User: What surface does this nanobody cover on its target, a zeta toxin domain-containing protein?

Target: MPKCWIIAGPNGAGKTTFALEYLANVVGCTHFINADLIAAGLSPLAPEQELITAGKLLLKEVENCIHKKKDFAVETTLAGKNYLKLIKRLKAQNWDVDLIYLALPSVELSKERVTERVKHGGHNIPVTALERRFGKSLKNLFEEYSKRVDNCVCFINHLNSPEIVFEKNIAGMIVANQYYYDLLKKKADK

Starting nanobody: QVQLVESGGGSVQAGGSLRLSCAASGKSLKNYSVGWFRQAPGKEREGVAALNGFTGATYYADSVKGRFTVSLDNAKNTVYLQMNSLKPEDTALYYCAATPKFSLRLLLPEIYDYWGQGTQVTVSA

Co-folded model of the target and the binder:
């Protein structure tokens, strides 16, 4: 059964580091698709000018993976609902879809980590976008995406070692850390 | 692929201790979840102990809590099961298993992708 991973969470949650370590080194999936990285590859000095083209290239690569039945992964903040159609299509074609969500306990930690990343040559994200995406991403996780994927695992990644908050699949939901589950749920409602 | 080979089984009197080892080859078990299972004659294979390789969290069957400890040595790519205060009902064939999947259901055998051949533990009264 071909497999798709959605690696999701707010900016600064460690999605790219997780994807490199897990997807490439543990499960051997090298088809990791990120529109922001495509845009940066097209125009390293002005990637925002290539966002439309990068989005089209992302869709083309996804189509290629689906046609060839090749495992792939996408990275997203999950702040939009644009992957809901993809999930529906993949499941209709007997794909297994996993959602791995890397949460942070606050938008302030997201801002702090983005600031630190920029100091080391990483991409900057406007503060208003960080604030808007943080709550929206959690809302979409709980209300839409976790209900539609085959497996959903949510981590809290604010310390040296990530911790599972909950797991949801066809067998039901297990909450491993009620404190962080409730905290994330509260932030999703805002 | 991951290949797993158990060792350290044997016979011991009740109250004794054994340490099982599971050496992995092919890939590093870093960020894998690993588990120990056992099957007594006429019984279903049951989960004994597991370790989530990404979080480091450990899980134990109620029947072994406080007596068994699971651990992973990344440098040796080896999973251990320390079994203390052994009882005759611990007598079984013990299996090591591994999966790259993230799950809290790590005592369920169907979660696991890779299995060892097993090592026998016999505890006499």
């Amino acid at each position: 059964m071909p497999k798709c991973w959605i690696i999701a969470g707010p900016n600064g949650a460690g999605k790219t580091t997780f994807a490199l370590e897990y997807l490439a080194n543990v499960v051997g999936c090298t088809h990791f698709i990120n529109a922001d990285l495509i845009a940066a590859g097209l125009s390293p000095l002005a990637p925002e000018q290539e966002l439309i083209t990068a989005g089209k290239l992302l869709l083309k690569e996804v189509e290629n993976c689906i046609h060839k039945k090749k495992d792939f992964a996408v990275e997203t903040t999950l702040a939009g609902k644009n992957y809901l159609k993809l999930i529906k299509r993949l499941k209709a074609q007997n794909w297994d879809v996993d959602l791995i969500y890397l949460a942070l306990p606050s938008v302030e930690l997201s801002k702090e980590r983005v600031t630190e990343r920029v100091k080391h040559g990483g991409h900057n994200i406007p503060v208003t976008a960080l604030e808007r995406r943080f709550g929206k991403s959690l809302k979409n996780l709980f209300e839409e995406y976790s209900k539609r994927v085959d497996n959903c695992v949510c981590f809290i990644n604010h310390l040296n070692s990530p911790e599972i908050v909950f797991e949801k699949n066809i067998a039901g939901m297990i909450v491993a850390n009620q404190y962080y589950y409730d905290l994330l749920k509260k932030k999703a409602d805002k | 692929q991951v290949q797993l080979v158990e060792s350290g089984g044997g016979s011991v009197q009740a109250g004794g201790s054994l340490r099982l080892s599971c050496a992995a080859s092919g890939k590093s078990l870093k960020n894998y979840s690993v588990g120990w299972f056992r099957q007594a004659p006429g019984k279903e294979r049951e989960g004994v102990a597991a370790l989530n390789g990404f979080t480091g969290a450990t899980y134990y069957a109620d029947s072994v809590k406080g007596r068994f400890t699971v651990s992973l040595d990344n440098a040796k790519n080896t999973v251990y099961l320390q079994m203390n205060s052994l009882k005759p009902e611990d007598t079984a064939l013990y299996y090591c298993a591994a999966t790259p999947k993230f799950s809290l259901r790590l005592l369920l055998p169907e979660i696991y992708d890779y299995w060892g051949q097993g090592t026998q533990v016999t505890v006499s009264a």

Expert: It covers a largely hydrophobic patch, with target Phe18, Glu21, Tyr22 and Val26 on the helical side and Phe155, Ile164 and Glu167 on strands. Numbering runs sequentially along each chain, without an antibody scheme. All structures and binding effects here are computed predictions, not measurements.

User: Binder Asn31 hydrogen-bonds to target Glu21, and binder Phe102 lies against target Phe18, Tyr22, Ile100, Val153 and Phe155. What happens with leucine in place of Asn31 and tyrosine in place of Phe102?

Expert: Predicted binding increases, so this mutant becomes the reference, the best design so far and the base for further mutations. Leu31 rests on target Glu21, Tyr22 and Val26, while Tyr102 keeps only its aromatic partners. Better coverage of the helix may help, but neither mutation is isolated.

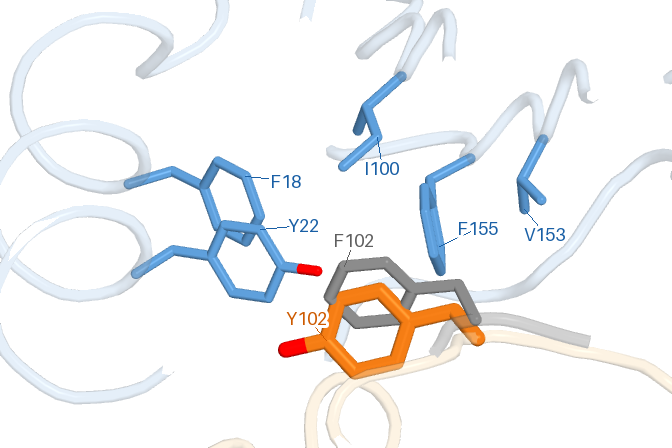
Tyrosine (orange) in place of Phe102 (gray), with target Phe18, Tyr22 and Phe155 (blue). The close-ups each come from a single predicted structure, whose polar contacts are dashed; the discussion ignores those that don't recur across predictions.

User: Binder Lys27 grazes target Asn25 and Val26, and Ser103 hydrogen-bonds to target Glu167. How does the mutant with arginine in place of Lys27 and asparagine in place of Ser103 compare?

Expert: It is predicted to fall far short of the reference. No reliable pose emerges, so disruption around Glu167 is only a guess.

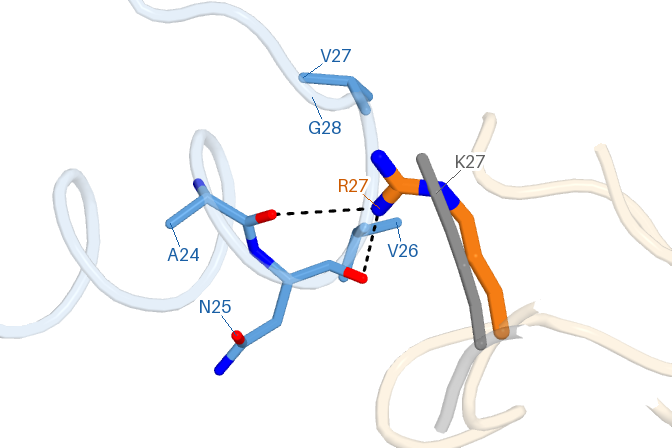
Arginine in place of Lys27, near target Asn25 and Val26.

User: Binder Tyr32 touches target Val26 and hydrogen-bonds to its backbone, while Phe54 meets target Phe18, Leu102, Phe155 and Pro162. Is affinity enhanced by phenylalanine in place of Tyr32 and lysine in place of Phe54?

Expert: No, predicted affinity is greatly diminished, and the binder's placement is uncertain. Burying lysine's charge among hydrophobic residues is a plausible cause.

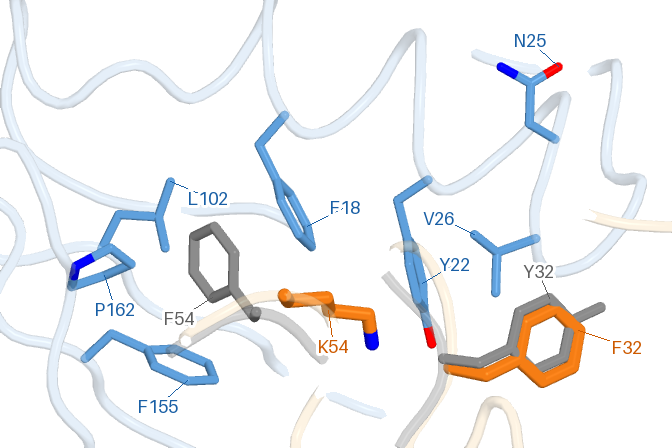
Lysine in place of Phe54 and phenylalanine in place of Tyr32, overlaid on the earlier pose near target Phe18, Val26 and Phe155.

User: Ile111 in CDR3 has no lasting target contact. How does leucine in its place change affinity?

Expert: It probably raises it, by the prediction, and Leu111 joins the reference. Leucine makes no steady contact either, so the interface doesn't explain the gain.

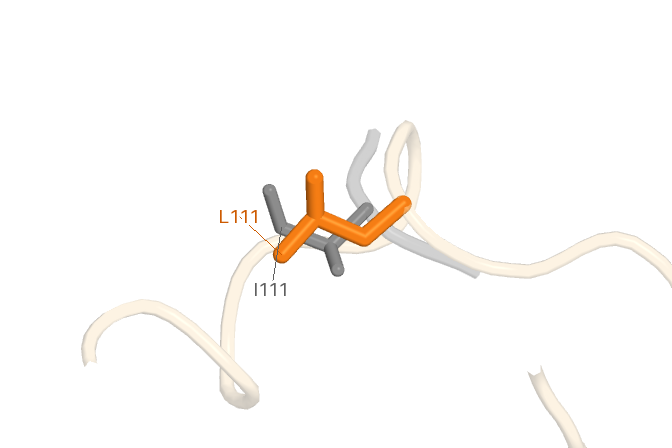
Leucine in place of Ile111, with no target residue nearby.

User: Binder Leu31 covers target Glu21, Tyr22 and Val26, and Asn52 brushes target Ile164. Where does the mutant with valine in place of Leu31 and histidine in place of Asn52 stand?

Expert: Far behind the reference in predicted binding. His52 meets target Phe155 and Ile164, but Val31 reaches only Val26, and binder Tyr32 loses its hydrogen bond. Valine may be too short, or histidine an awkward fit.

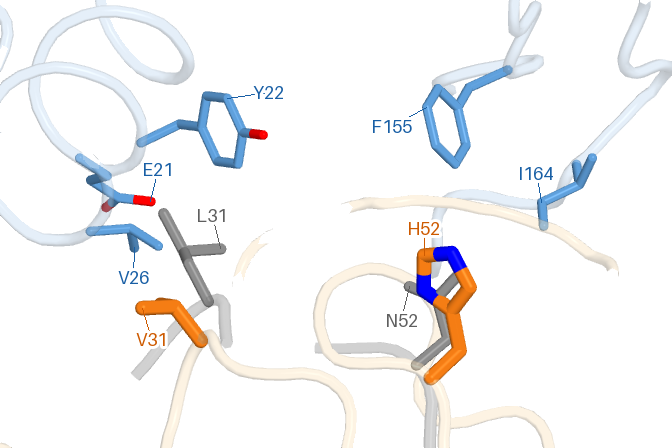
Valine in place of Leu31 and histidine in place of Asn52, near target Val26, Phe155 and Ile164.

User: Binder Lys30 forms a salt bridge with target Glu21, Tyr32 holds target Val26, and Leu111 has no steady partner. What happens with phenylalanine in place of both Lys30 and Tyr32, and alanine in place of Leu111?

Expert: Predicted binding decreases sharply, with no dependable pose. Phenylalanine cannot keep the salt bridge, which may contribute.

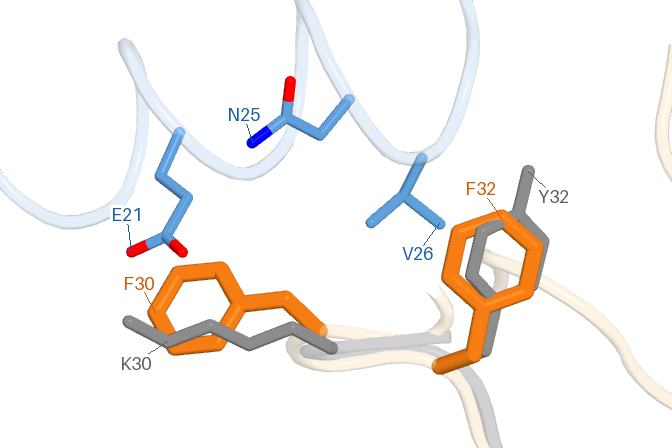
Phenylalanine in place of Lys30 and Tyr32, overlaid on the earlier pose near target Glu21 and Val26.

User: Thr55 in CDR2 touches target Phe155, Pro162 and Glu163. How does glutamine in its place compare?

Expert: It falls short of the reference in modelled affinity. Gln55 keeps those partners and adds target Ile164, so lost contact isn't the explanation. Confining a longer polar side chain may be costly.

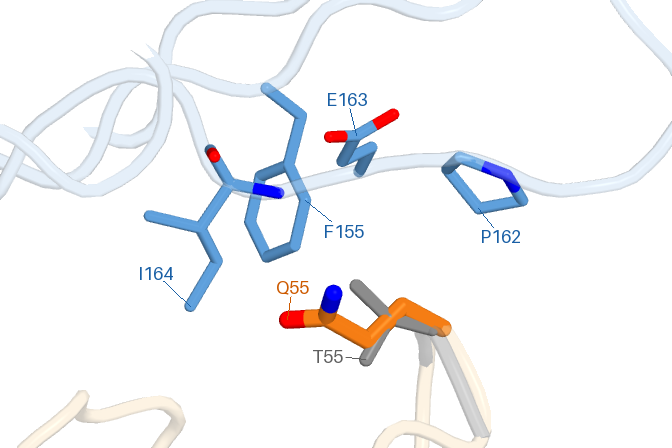
Glutamine in place of Thr55, near target Phe155, Pro162, Glu163 and Ile164.

User: Binder Tyr102 sits among the target's aromatic rings, and Leu104 touches target Ile164, Ile174 and Ala176, its backbone bonding to Glu167. Does glutamine in place of Thr55 enhance affinity alongside leucine in place of Tyr102 and methionine in place of Leu104?

Expert: No, computed affinity is much diminished. Met104 keeps its partners, but binder Leu102 trades target Phe18 for Ile100, and Gln55 leaves target Phe155 and Pro162 while bonding to Ile164's backbone. Poorer aromatic packing may be responsible.

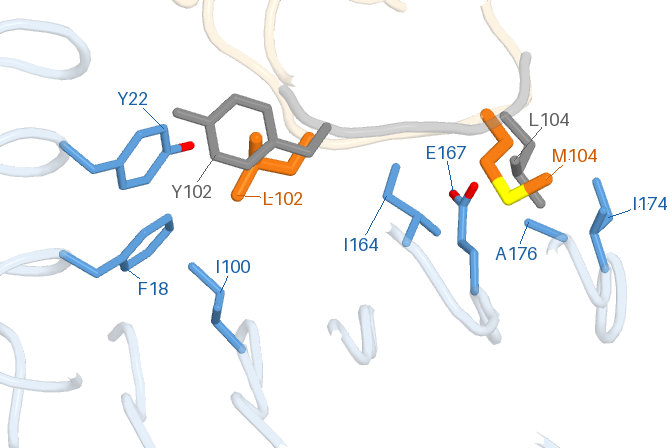
Methionine in place of Leu104 and leucine in place of Tyr102, near target Phe18, Tyr22 and Ile174.

User: Binder Leu31 lies along the target helix, while Phe54 and Tyr102 share target Phe18 and Phe155. How does affinity change with phenylalanine in place of Leu31, leucine in place of Phe54 and lysine in place of Tyr102?

Expert: It is expected to drop steeply, and no trustworthy pose results. Replacing both central rings, one with a charge, probably suits this oily patch poorly.

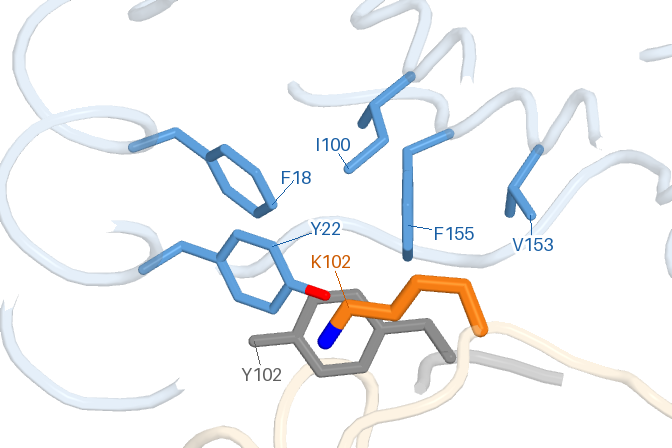
Lysine in place of Tyr102, near target Phe18, Tyr22 and Phe155.

User: Binder Lys30 pairs with target Glu21, and Arg105 leans on target Ile174. Where do tyrosine in place of Lys30 and proline in place of Arg105 leave binding?

Expert: Far behind the reference in the prediction, with the pose unresolved. Tyrosine removes a charge pairing, and proline may distort CDR3.

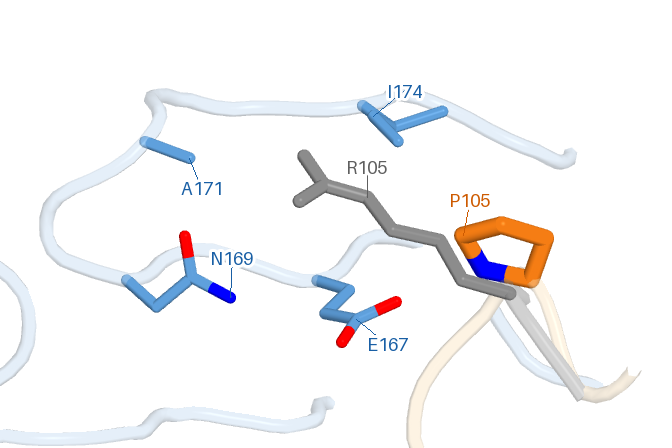
Proline in place of Arg105, overlaid on the earlier pose near target Glu167 and Ile174.

User: Asn52 in CDR2 only skims target Ile164. What happens with leucine in its place?

Expert: Modelled binding increases, and Leu52 enters the reference. It settles against Ile164, while binder Tyr102 gains target Ile100 and Val153. A nonpolar side chain probably matches this hydrophobic spot better than an amide.

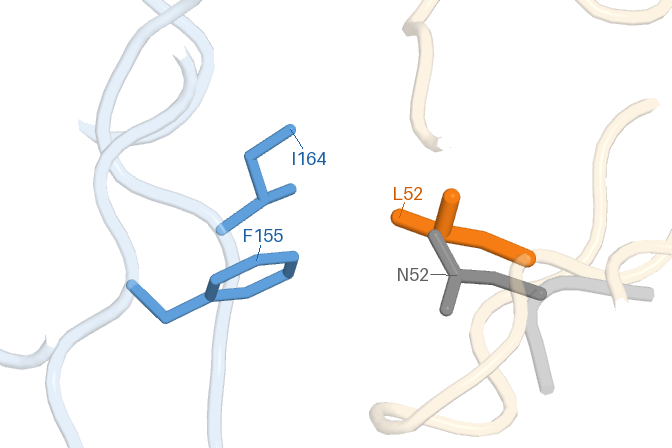
Leucine in place of Asn52, near target Phe155 and Ile164.

User: With Leu52 now against target Ile164, how does isoleucine in its place compare?

Expert: It falls far short of the reference in predicted affinity. Ile52 still touches Ile164, so contacts don't explain the drop. Branching nearer the backbone may strain the loop.

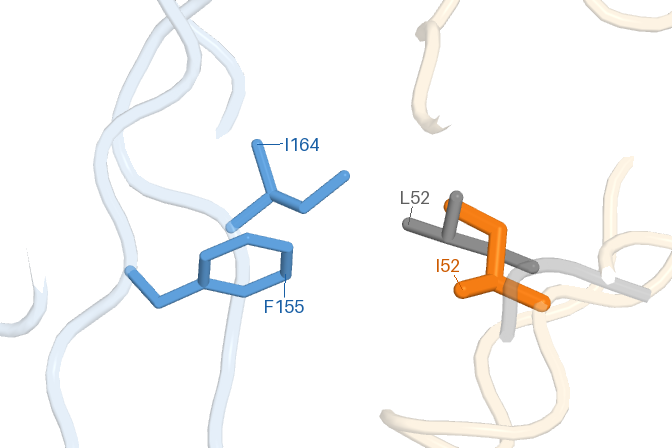
Isoleucine in place of Leu52, near target Phe155 and Ile164.

User: In CDR3, Tyr102 occupies the aromatic patch, while Ser103 and Leu104's backbone bond to target Glu167. Is affinity enhanced by methionine in place of Tyr102, tyrosine in place of Ser103 and arginine in place of Leu104?

Expert: No, it is predicted to be greatly diminished, without a convincing pose. Tyrosine may crowd Glu167, and arginine brings charge where leucine meets target Ile164 and Ile174.

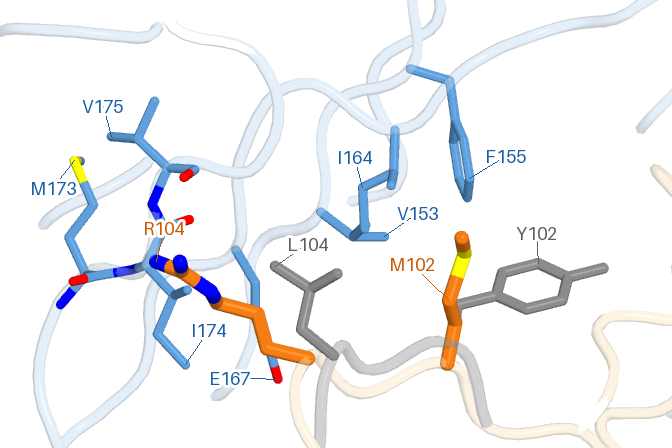
Methionine in place of Tyr102 and arginine in place of Leu104, overlaid on the earlier pose near target Phe155, Ile164 and Glu167.

User: Binder Arg105 rests on target Ile174. How does glutamate in its place change affinity?

Expert: It probably lowers it greatly, according to the prediction. Glu105 holds no steady contact. Target Glu167, arginine's salt-bridge partner in the starting design, may repel it.

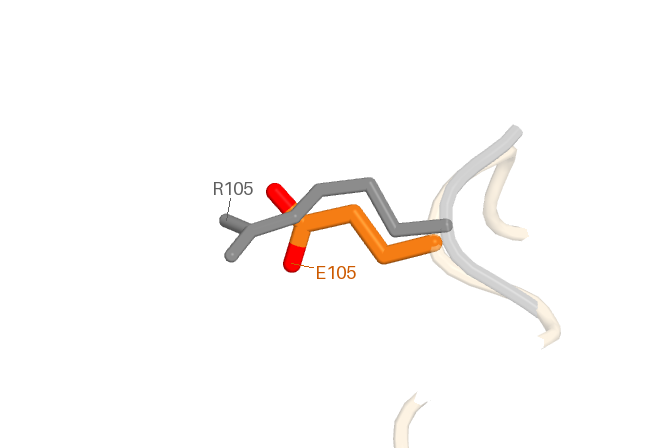
Glutamate in place of Arg105, with the old binder overlaid on the new pose and no target residue nearby.

User: Binder Tyr32 holds target Val26, and Leu104 nestles against target Ile164, Ile174 and Ala176. Where does the mutant with leucine in place of Tyr32 and tryptophan in place of Leu104 stand?

Expert: Far behind the reference in computed binding, and it cannot be placed reliably. Tryptophan may be too bulky, and losing the ring at 32 could also matter.

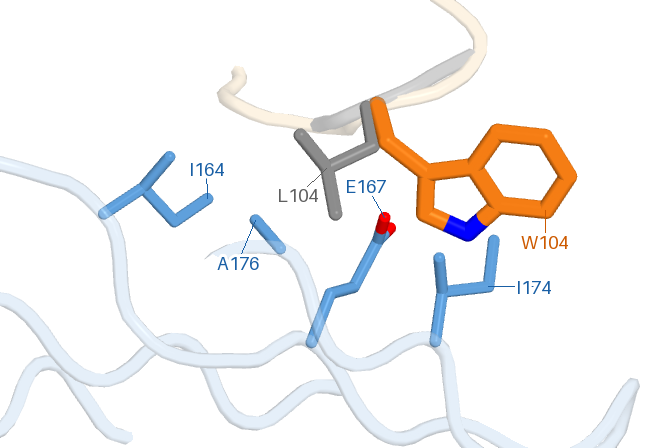
Tryptophan in place of Leu104, overlaid on the earlier pose near target Ile164, Ile174 and Ala176.

User: Binder Tyr32 bonds to target Val26, Thr55 touches target Phe155, Pro162 and Glu163, and Tyr59 grazes target Ile164. What happens with phenylalanine in place of Tyr32, alanine in place of Thr55 and methionine in place of Tyr59?

Expert: Predicted binding increases, and the reference takes all three. Phe32 touches Val26 without the hydrogen bond, Ala55 keeps Phe155 and Glu163, Met59 has no steady partner, and binder Leu31 loses Val26. These contacts don't explain the gain, though that bond appears dispensable here.

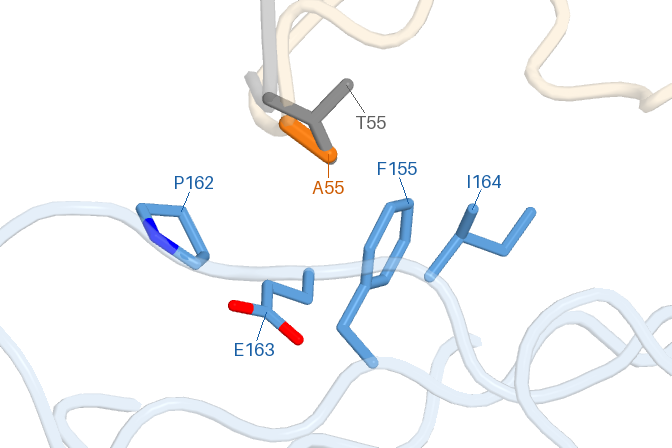
Alanine in place of Thr55, near target Phe155, Pro162 and Glu163.

User: Binder Gly53 brushes target Phe155, Phe54 sits in the hydrophobic patch, and Arg105 touches target Ile174 and pairs with Glu167. How does the mutant with tryptophan in place of Gly53, isoleucine in place of Phe54 and methionine in place of Arg105 compare?

Expert: It is predicted to fall far short of the reference, with no credible pose. Crowding at 53, the missing ring or the lost salt bridge could each contribute.

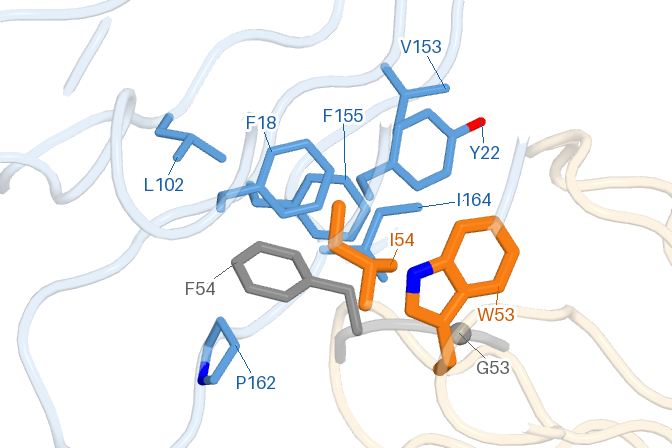
Isoleucine in place of Phe54 and tryptophan in place of Gly53, overlaid on the earlier pose near target Phe18, Phe155 and Pro162.

User: Which design comes out best?

Expert: The one carrying Leu31, Phe32, Leu52, Ala55, Met59, Tyr102 and Leu111. It is predicted to bind far better than the start, with a confidently modelled interface.

Its sequence is: QVQLVESGGGSVQAGGSLRLSCAASGKSLKLFSVGWFRQAPGKEREGVAALLGFAGATMYADSVKGRFTVSLDNAKNTVYLQMNSLKPEDTALYYCAATPKYSLRLLLPELYDYWGQGTQVTVSA

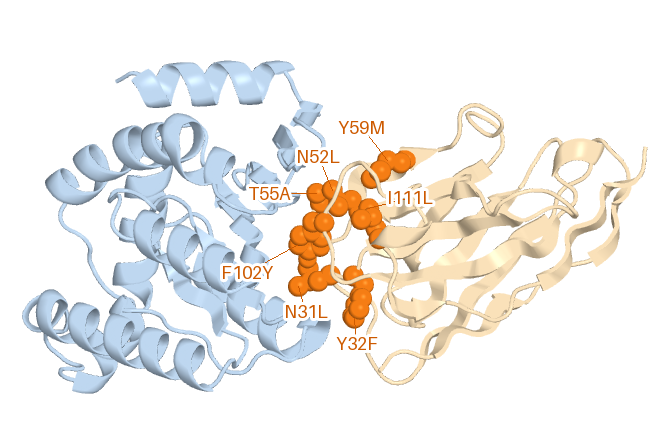
The final complex, with the target pale blue, the binder pale orange and side chains that differ from the start as orange spheres.

User: What does this target want from a binder?

Expert: The predictions favor a hydrophobic center: aromatic rings at binder positions 54 and 102 against target Phe18 and Phe155, and leucines at 52 and 104 against target Ile164. On the helix, they favor binder Leu31 over target Glu21 and Tyr22, and a ring at 32 over target Val26. A small side chain suits binder position 55.

The target's acidic residues take polar partners, with Glu21 paired to binder Lys30, and Glu167 held by binder Ser103, Arg105 and the backbone of Leu104.

Single mutations argue against isoleucine at 52, glutamine at 55 and glutamate at 105. Charges at 54, 102 or 104 and extra bulk at 53, 103 or 104 also look unfavorable in the predictions, though that evidence comes only from combined mutations.